# Shaping an antibody Fv against an L,D-transpeptidase

A tryptophan sits just after a proline in one loop of the target, an L,D-transpeptidase from Bacillota. Its broad ring offers a binder a nonpolar surface, while the nearby backbone offers hydrogen bonds.

Target sequence: MGHISIDIPSRTLVFVYAGRTYGPYPVGLGKPSTPTPAGHWKVIEKDPNPWWEVLGSRWMGLDVPWGRYGIHGTNAPWSVGRYISNGCIRMYNHDVETIYPLVVLETPVDIVGSYPVSRYARIAR

Starting Fv: VH: EVQLLESGGGLVQPGGSLRLSCAASGFTLSSSGMSWVRQAPGKGLEWVSAIAGGGGTTYYADSVKGRFTISRDNSKNTLYLQMNSLRAEDTAVYYCAKFESNKNYWGQGTLVTVSS VL: DIQMTQSPSSLSASVGDRVTITCRASQSIGNSVNWYQQKPGKAPKLLIYAAKKLQSGVPSRFSGSGSGTDFTLTISSLQPEDFATYYCQQDYPGKPWTFGQGTKVEIK

Computed backbone of the complex, before any changes:
């Protein structure tokens, strides 16, 4: 079983599996007004053909208990590396396709760090 | 085998307090996100509060923010909802719930009645 | 907050009927809609998630459709065990969960 780490300040995702490090990959994260939720989560859903074109090529849903958050591809690759989503974690399709086969249900996902401005830490709480 | 059992409901005066408990079995409570959802008599469902797995970040509906506190005791595998400054509109059956994308688990509910 | 408006509030139907329940979101929410069934004295049961995906163990007579703001739950041939109240719920990221007011399906 691997482990996913997402760093909010750097907008990167790292996946460690069987002693190998995948990434760091650039990711799009939530806008400050709709932040990506910091915390210790896990993968509870996988879809190799997501239901919505905006989600790109793969979806890995998280156990956030107040909203449907996930790590997914994108049909808007220019948004990767920016704070632009409603809170989901966007990857280039080729990056998410690389890790998707290795990520299993219950894979830990740690989202760490703070948004660059203090008002967004207040909103996230 | 996941089971959730709420307790602690009852009759209380406006302005009073209650603590609800949700005993969990069949899984480790601290590894899962958990929610409280309520249903006023004859009304629909309303999400109230959630706590994340792991580090335990907490979230509240605006209607209860500042009055209710969600917490858990890992040694007892039990989720809590501390309800302060209760109002008549807080009258409801309160459910604890574990949400997964492919399966949801709910307790049986516990009734809280707030009346003068 | 995102408001979910269900219609109708109740309906009467016979076994074998096709039943359609609608739900409208106050803003576009993609496919972030779940449907629940609740019988008296019981907790809600998830039927449909992601607007269209059937939950494991739910009979295929249940289906969901829609995207954006307008969503539909359909029961293709109503069975005696389907008399219940049905709720839609949005789980759009960045907004607290909200539920529709419910639709009670009663036997004619």
């Amino acid at each position: 079983m691997g482990h996913i780490s997402i760093d909010i300040p750097s907008r990167t995702l790292v996946f460690v599996y069987a002693g190998r490090t995948y990434g760091p990959y650039p990711v799009g994260l939530g806008k400050p007004s709709t932040p990506t939720p910091a915390g210790h989560w896990k993968v509870i859903e996988k879809d190799p053909n997501p239901w919505w074109e905006v989600l790109g090529s793969r979806w890995m849903g998280l156990d956030v208990p107040w909203g449907r958050y996930g790590i997914h591809g994108t049909n808007a690759p220019w948004s990767v590396g920016r704070y632009i989503s409603n809170g989901c974690i966007r990857m280039y399709n080729h990056d998410v396709e690389t890790i998707y086969p290795l990520v299993v249900l219950e894979t830990p996902v740690d989202i760490v760090g703070s948004y660059p401005v203090s008002r967004y830490a207040r909103i996230a709480r | 085998e996941v089971q959730l059992l709420e307790s602690g409901g009852g009759l209380v005066q406006p302005g009073g307090s209650l603590r609800l408990s949700c005993a969990a079995s069949g899984f480790t409570l601290s590894s899962s996100g958990m929610s409280w959802v309520r249903q006023a008599p004859g009304k629909g469902l309303e999400w109230v509060s959630a706590i994340a797995g792991g580090g335990g970040t907490t979230y509240y509906a605006d209607s209860v923010k500042g009055r209710f506190t969600i917490s858990r005791d890992n040694s007892k595998n039990t989720l809590y909802l501390q309800m302060n400054s209760l109002r008549a509109e807080d009258t409801a059956v309160y459910y604890c719930a574990k949400f997964e994308s492919n399966k949801n688990y709910w307790g049986q509910g516990t009734l809280v009645t707030v009346s003068s | 907050d995102i408001q979910m408006t269900q219609s109708p509030s109740s309906l009467s139907a016979s076994v074998g009927d096709r039943v359609t329940i609608t739900c409208r979101a106050s803003q576009s929410i993609g496919n972030s809609v779940n449907w629940y069934q609740q019988k008296p004295g019981k907790a809600p049961k998830l039927l449909i998630y992601a607007a269209k995906k059937l939950q494991s163990g739910v009979p295929s007579r249940f289906s969901g459709s829609g995207s954006g703001t307008d969503f539909t739950l359909t029961i293709s041939s109503l069975q005696p065990e389907d008399f219940a109240t049905y709720y839609c719920q949005q789980d759009y990221p960045g907004k607290p969960w909200t539920f529709g007011q419910g639709t009670k399906v009663e036997i004619k």

That tryptophan is the target's Trp66. Binder residues are marked heavy or light and numbered sequentially along each chain; all others belong to the target. Every structure and binding outcome here is computed, and none is measured. Each variant is built on, and compared with, the best design so far, called the incumbent.

## Variant 1

Problem: Heavy Ala50, in CDR-H2, rests against Pro65 and Trp66. What follows from changing heavy alanine 50 to lysine?

Solution: The variant is predicted to bind more weakly, with no reliable pose. A long, charged side chain probably fits poorly against these rings. The starting design stays.

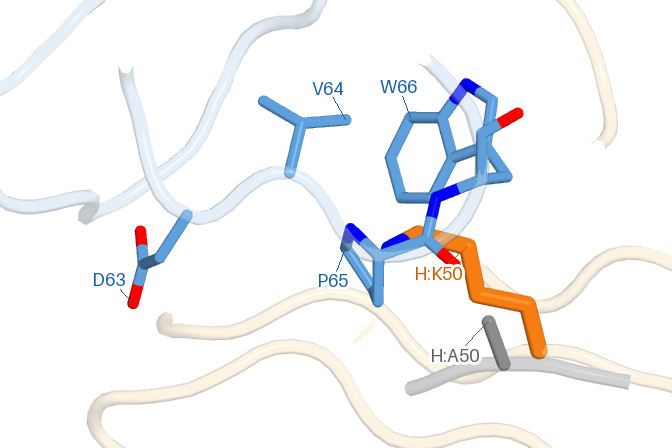
Heavy alanine 50 to lysine, laid onto the earlier pose near Pro65 and Trp66, with the old side chain gray, the new one orange and target residues blue. These views use one predicted model apiece and draw its polar contacts as dashes; the text goes by what most predictions agree on, which may be fewer bonds.

## Variant 2

Problem: Heavy Gly54 (CDR-H2) grazes His40, and framework light Tyr49 brushes Glu45 and Arg68. How do heavy glycine 54 to phenylalanine and light tyrosine 49 to valine fare?

Solution: Binding is less likely, by the model, and the placement is uncertain. Such faint contacts explain little, and either substitution could be responsible. Neither is kept.

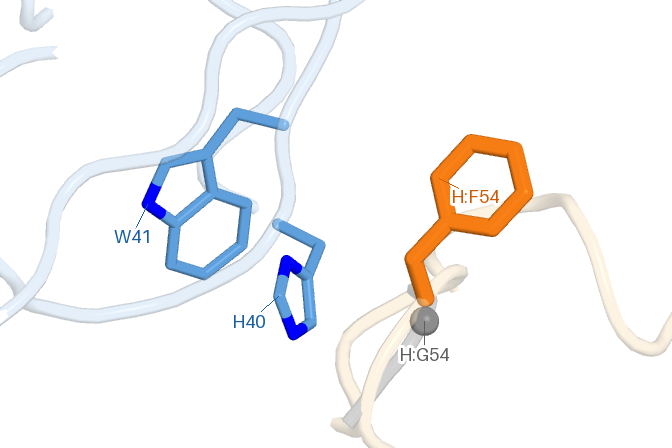
Heavy glycine 54 to phenylalanine beside His40 and Trp41.

## Variant 3

Problem: Light Asn31 (CDR-L1) lies against Trp51 and hydrogen-bonds to it. Light Asp91 (CDR-L3) contacts Arg68, bonding backbone to backbone. What about light asparagine 31 to phenylalanine with light aspartate 91 to tryptophan?

Solution: This is expected to be a weaker binder, so the incumbent holds. No dependable pose emerges. Large rings may crowd positions suited to small polar groups, though their effects cannot be separated.

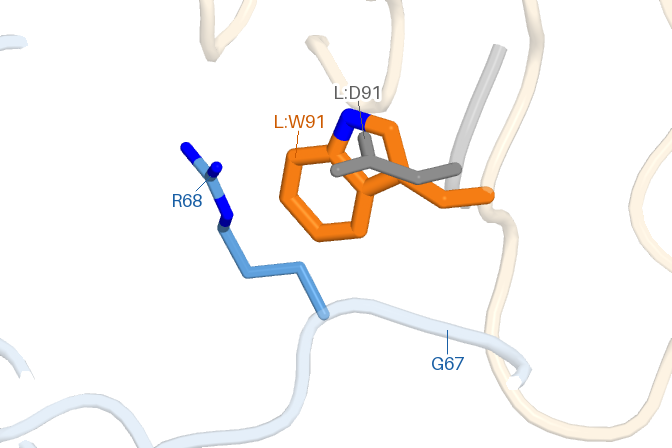
Light aspartate 91 to tryptophan near Gly67 and Arg68.

## Variant 4

Problem: Heavy Tyr59 (CDR-H2) leans on Trp66, and the backbone of light Gly94 (CDR-L3) hydrogen-bonds to Tyr69. What comes of heavy tyrosine 59 to aspartate plus light glycine 94 to arginine?

Solution: The pair is predicted to bind more weakly and is dropped. The model cannot settle the complex. Losing a ring beside Trp66 or crowding the light loop could each account for this.

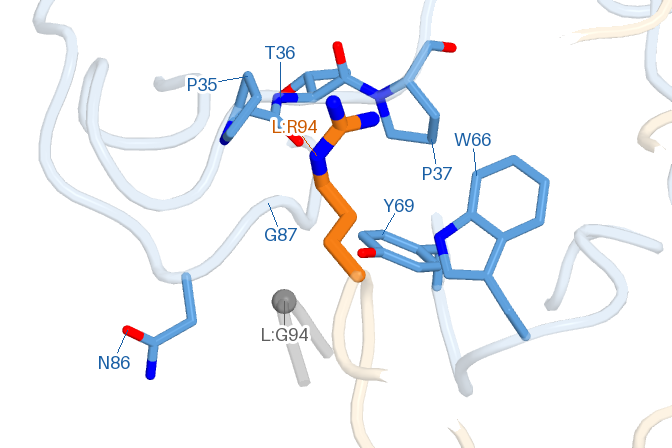
Light glycine 94 to arginine, laid onto the earlier pose near Trp66, Tyr69 and Asn86.

## Variant 5

Problem: Heavy Gly33, in CDR-H1, only skims Asp63 and Pro65. What does heavy glycine 33 to tyrosine do?

Solution: Predicted binding is about the same, and the incumbent remains. The ring meets Pro65 and Trp66, and the Fv repositions. Heavy Ser101, light Ser32 and light Asn34 gain contacts with Arg68, while heavy Ala52 leaves Trp41 and light Asn31 loses its bond to Trp51. Gains and losses seem to cancel.

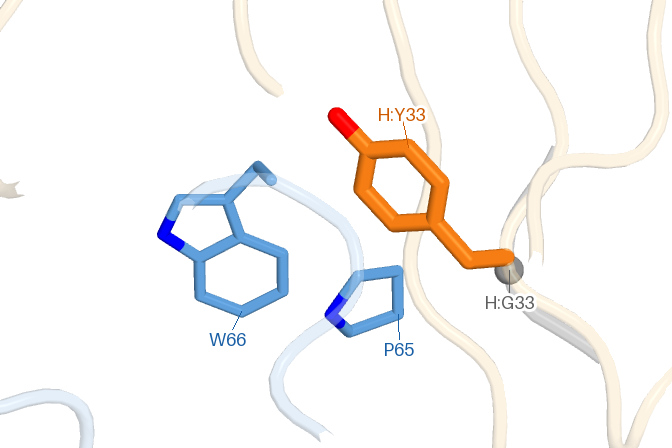
Heavy glycine 33 to tyrosine by Pro65 and Trp66, with the old binder laid onto the new pose.

## Variant 6

Problem: Heavy Ala52, in CDR-H2, sits against Trp41 on a target strand. How does heavy alanine 52 to leucine compare?

Solution: Leucine makes binding less likely, by the model, and leaves the pose in doubt. Although nonpolar, it is probably too bulky for this space. Alanine stays.

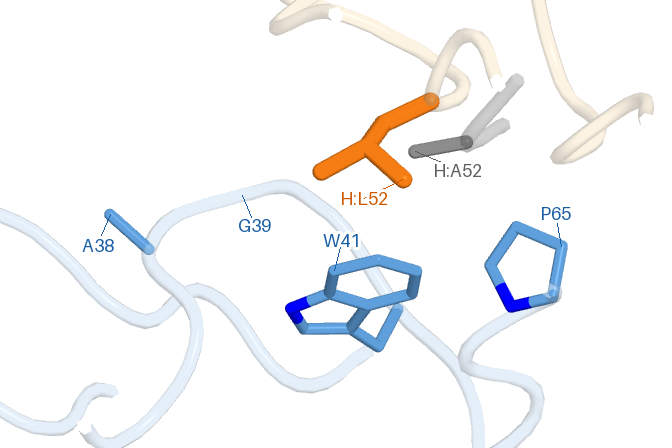
Heavy alanine 52 to leucine near Ala38, Gly39, Trp41 and Pro65.

## Variant 7

Problem: Light Trp97, in CDR-L3, covers Pro65, Trp66 and Gly67 and hydrogen-bonds to the Trp66 backbone. What happens with light tryptophan 97 to isoleucine?

Solution: The variant is predicted to bind more tightly and becomes the incumbent. Light Ile97 keeps only the nonpolar contact with Trp66. The contacts alone do not explain the gain; perhaps a smaller side chain lets the target loop seat more comfortably.

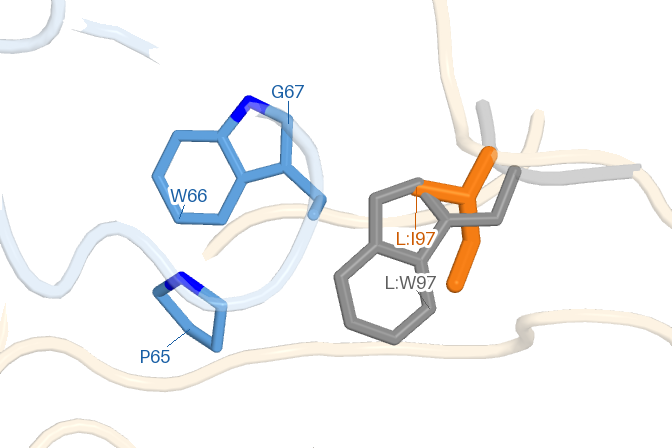
Light tryptophan 97 to isoleucine against Pro65, Trp66 and Gly67.

## Variant 8

Problem: Light Lys53 (CDR-L2) now just reaches Asp47, while light Pro93 (CDR-L3) nestles against Arg68, Tyr69 and Cys88. What results from light lysine 53 to arginine with light proline 93 to glycine?

Solution: A much weaker binder is expected, with no trustworthy pose, and both are discarded. Arginine preserves the charge, so suspicion falls on glycine, which removes a ring and loosens the loop. The pairing leaves that unproven.

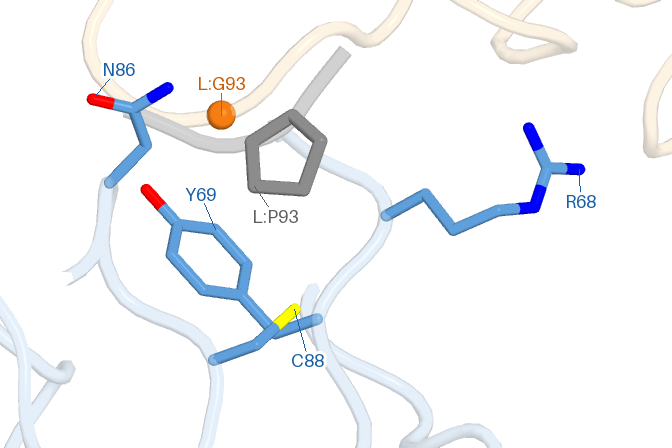
Light proline 93 to glycine beside Arg68, Tyr69, Asn86 and Cys88.

## Variant 9

Problem: Light Pro93 still contacts Arg68, Tyr69 and Cys88. What does light proline 93 to lysine do alone?

Solution: Predicted binding is far weaker, and the Fv finds no secure placement. Since both lysine and the glycine pair fare badly, proline's compact, rigid ring probably matters. It stays.

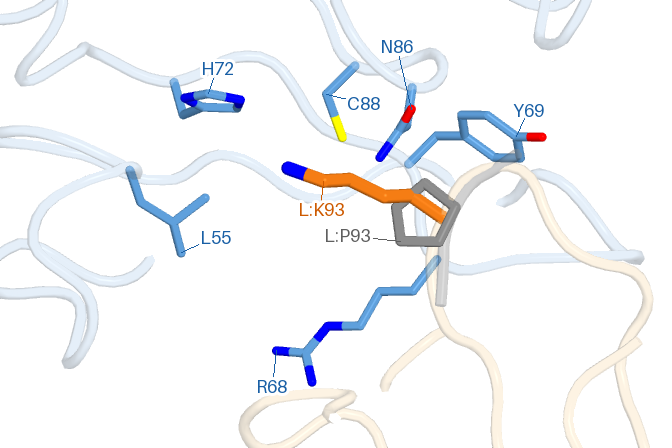
Light proline 93 to lysine among Arg68, Tyr69, His72 and Cys88.

## Variant 10

Problem: Light Ser32 (CDR-L1) brushes Arg68, and light Tyr92 (CDR-L3) hydrogen-bonds to Asn86. How do light serine 32 to tyrosine and light tyrosine 92 to histidine fare?

Solution: By the model, this variant is much less likely to bind, and its pose is unresolved. Added bulk near Arg68 or a smaller, more polar ring near Asn86 may be the cause. The incumbent stands.

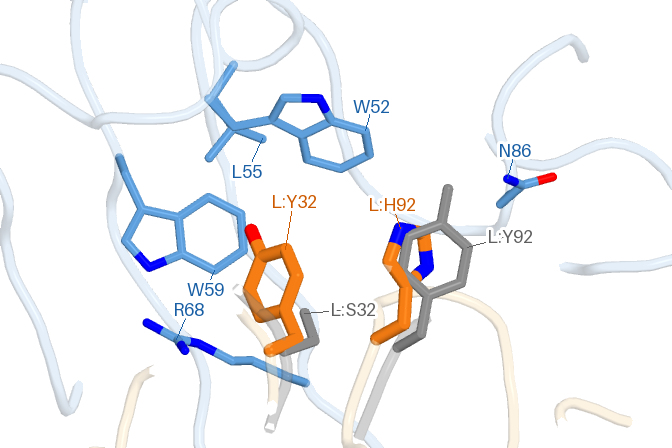
Light serine 32 to tyrosine and light tyrosine 92 to histidine near Trp52, Arg68 and Asn86.

## Variant 11

Problem: Heavy Met34 (CDR-H1) grazes Pro65, and heavy Thr57 (CDR-H2) skims Ala38 and Gly39. What about heavy methionine 34 to tyrosine with heavy threonine 57 to glutamine?

Solution: Expected binding is essentially unchanged, and neither is adopted. Both new residues stay marginal, which may be why. Heavy Glu100 gains contact with Ile44, heavy Ser101 with Glu45 and light Tyr92 with Asn86, without evident benefit.

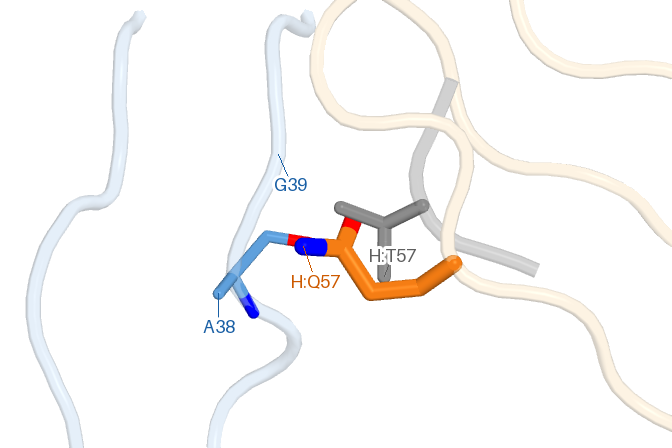
Heavy threonine 57 to glutamine beside Ala38 and Gly39.

## Variant 12

Problem: The backbone of light Gly94 bonds to Tyr69 and Asn86, and light Ile97 touches Trp66. What follows from light glycine 94 to arginine with light isoleucine 97 to phenylalanine?

Solution: The variant is predicted to bind more weakly and is set aside. Light Arg94 lies against Asn86 but loses glycine's hydrogen bonds. Light Phe97 contacts Pro65 and Trp66 and bonds backbone to backbone with the latter. The lost bonds or renewed aromatic bulk could be responsible.

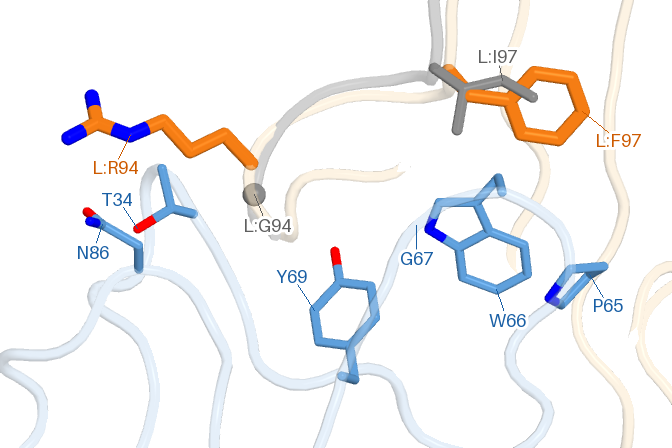
Light glycine 94 to arginine and light isoleucine 97 to phenylalanine near Pro65, Trp66, Tyr69 and Asn86.

## Variant 13

Problem: In CDR-H2, heavy Ala52 meets Trp41 and heavy Gly53 grazes His40. What comes of heavy alanine 52 to tyrosine plus heavy glycine 53 to alanine?

Solution: This is expected to be a far weaker binder, without a credible pose. Crowding at Trp41 would agree with the leucine result, although losing glycine's flexibility may contribute. Neither is retained.

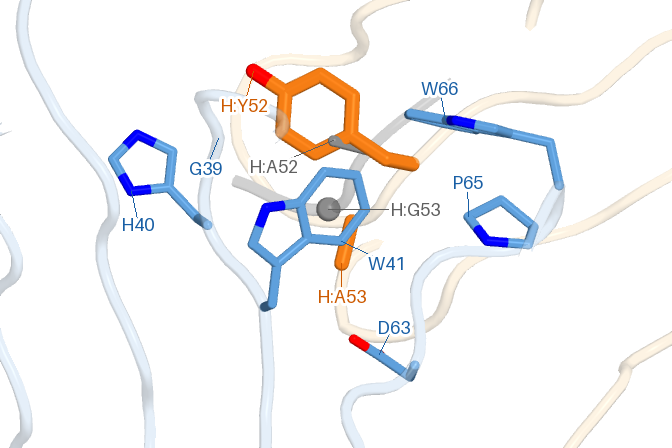
Heavy alanine 52 to tyrosine and heavy glycine 53 to alanine near Gly39, His40 and Trp41.

## Variant 14

Problem: Heavy Ala52 contacts Trp41, and heavy Phe99 (CDR-H3) rests on Pro65. How do heavy alanine 52 to serine and heavy phenylalanine 99 to tyrosine compare?

Solution: The pair is predicted to bind much more tightly and becomes the incumbent. Both residues keep their partners. Heavy Thr57 reaches Trp66, heavy Glu100 meets Ile44 and heavy Ser101 hydrogen-bonds to Arg68, while light Pro93 slips from Arg68 and Cys88. Each substitution adds just a hydroxyl, perhaps adjusting the fit without crowding, but neither can be credited alone.

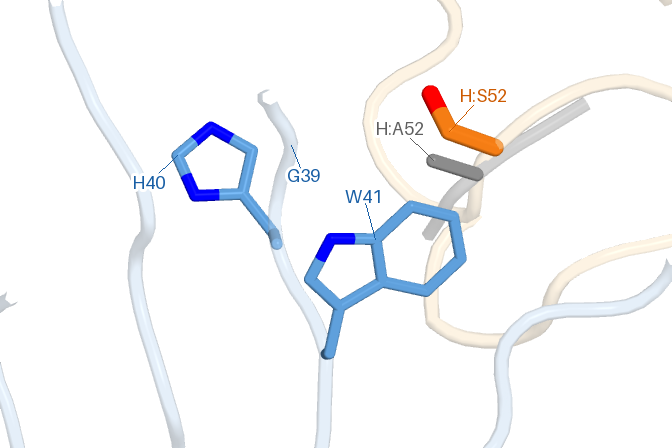
Heavy alanine 52 to serine beside Gly39, His40 and Trp41.

## Variant 15

Problem: Light Gly94 bonds through its backbone to Tyr69, and light Ile97 lies against Trp66. What about light glycine 94 to alanine with light isoleucine 97 to phenylalanine?

Solution: Binding is far less likely, by the model, so the incumbent holds. The Fv moves, and heavy Glu100 leaves Ile44 and Asp63. Light Ala94 touches Tyr69 and Asn86 but trades its Tyr69 bond for one to the Arg68 backbone. Light Phe97 spreads across Trp66, Gly67 and Arg68. Added bulk at either position may displace the loop.

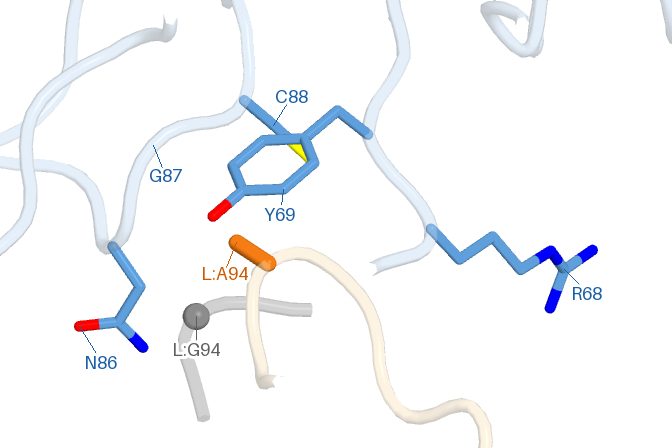
Light glycine 94 to alanine near Arg68, Tyr69 and Asn86, with the old binder laid onto the new pose.

## Variant 16

Problem: Heavy Lys103 (CDR-H3) has no consistent target contact, while light Tyr92 touches and hydrogen-bonds to Asn86. What results from heavy lysine 103 to tyrosine with light tyrosine 92 to phenylalanine?

Solution: A stronger binder is expected, and it takes over as incumbent. Heavy Tyr103 rests on Pro65 and hydrogen-bonds to its backbone. Light Phe92 gives up the hydrogen bond but contacts both Asn86 and the target's Trp52. Heavy Tyr99 gains Asp63 and Val64, and heavy Lys98 no longer sits near the like-charged Lys42, though heavy Glu100 leaves Ile44. Either new ring may supply the benefit.

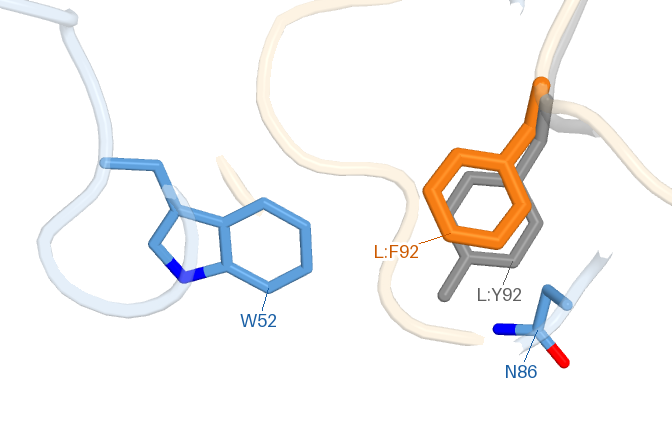
Light tyrosine 92 to phenylalanine beside Trp52 and Asn86.

## Variant 17

Problem: Heavy Ile51 (CDR-H2) brushes Pro65, and light Phe92 contacts Trp52 and Asn86. How do heavy isoleucine 51 to leucine and light phenylalanine 92 to asparagine fare?

Solution: The variant is predicted to bind more weakly and is not kept. Heavy Leu51 remains peripheral, while light Asn92 loses Trp52 and only grazes Arg68 and Asn86. The missing ring is the likelier cause, though it is not isolated.

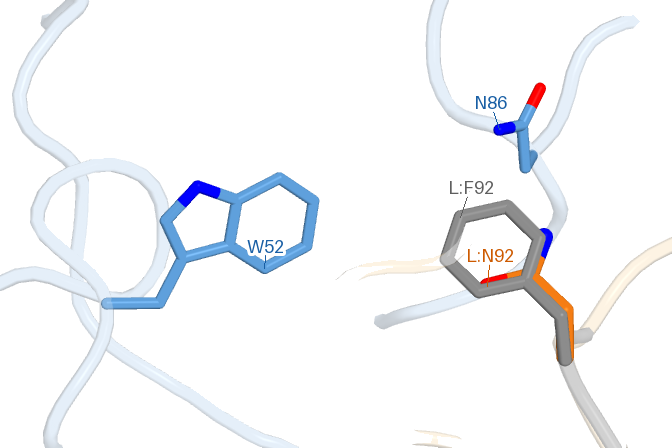
Light phenylalanine 92 to asparagine near Trp52 and Asn86.

## The resulting design

Variant 16 is best overall, with a confidently modelled interface and far tighter predicted binding than the start. It carries heavy Ser52, Tyr99 and Tyr103, and light Phe92 and Ile97.

Final Fv: VH: EVQLLESGGGLVQPGGSLRLSCAASGFTLSSSGMSWVRQAPGKGLEWVSAISGGGGTTYYADSVKGRFTISRDNSKNTLYLQMNSLRAEDTAVYYCAKYESNYNYWGQGTLVTVSS VL: DIQMTQSPSSLSASVGDRVTITCRASQSIGNSVNWYQQKPGKAPKLLIYAAKKLQSGVPSRFSGSGSGTDFTLTISSLQPEDFATYYCQQDFPGKPITFGQGTKVEIK

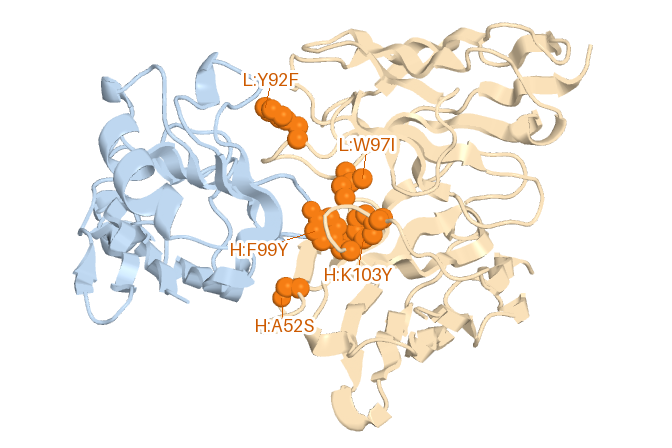
The final complex, with the target pale blue, the binder pale orange and side chains that differ from the start as orange spheres.

## What this target wants

The predictions favor enclosing the target's Pro65 and Trp66 with side chains of fitting size. Heavy Tyr99 and Tyr103 supply rings around Pro65, the latter also bonding to its backbone. Heavy Ala50, Thr57 and Tyr59 surround Trp66, along with light 97, where isoleucine is preferred to tryptophan. Facing Trp41, heavy 52 should stay small, as serine or alanine.

Along Arg68, Tyr69, Asn86 and Cys88, the predictions favor keeping CDR-L3's shape: light Pro93 for rigid contact, and light Asp91 and Gly94 for backbone hydrogen bonds. Phenylalanine at light 92 reaches Trp52, and polar light Asn31 bonds to Trp51 and Arg68.

Single substitutions warn against lysine at heavy 50 or light 93, and leucine at heavy 52. Paired ones, less conclusively, warn against any side chain at light 94, phenylalanine at light 97, and histidine or asparagine at light 92. Throughout, fit matters more to predicted binding than simply adding contacts.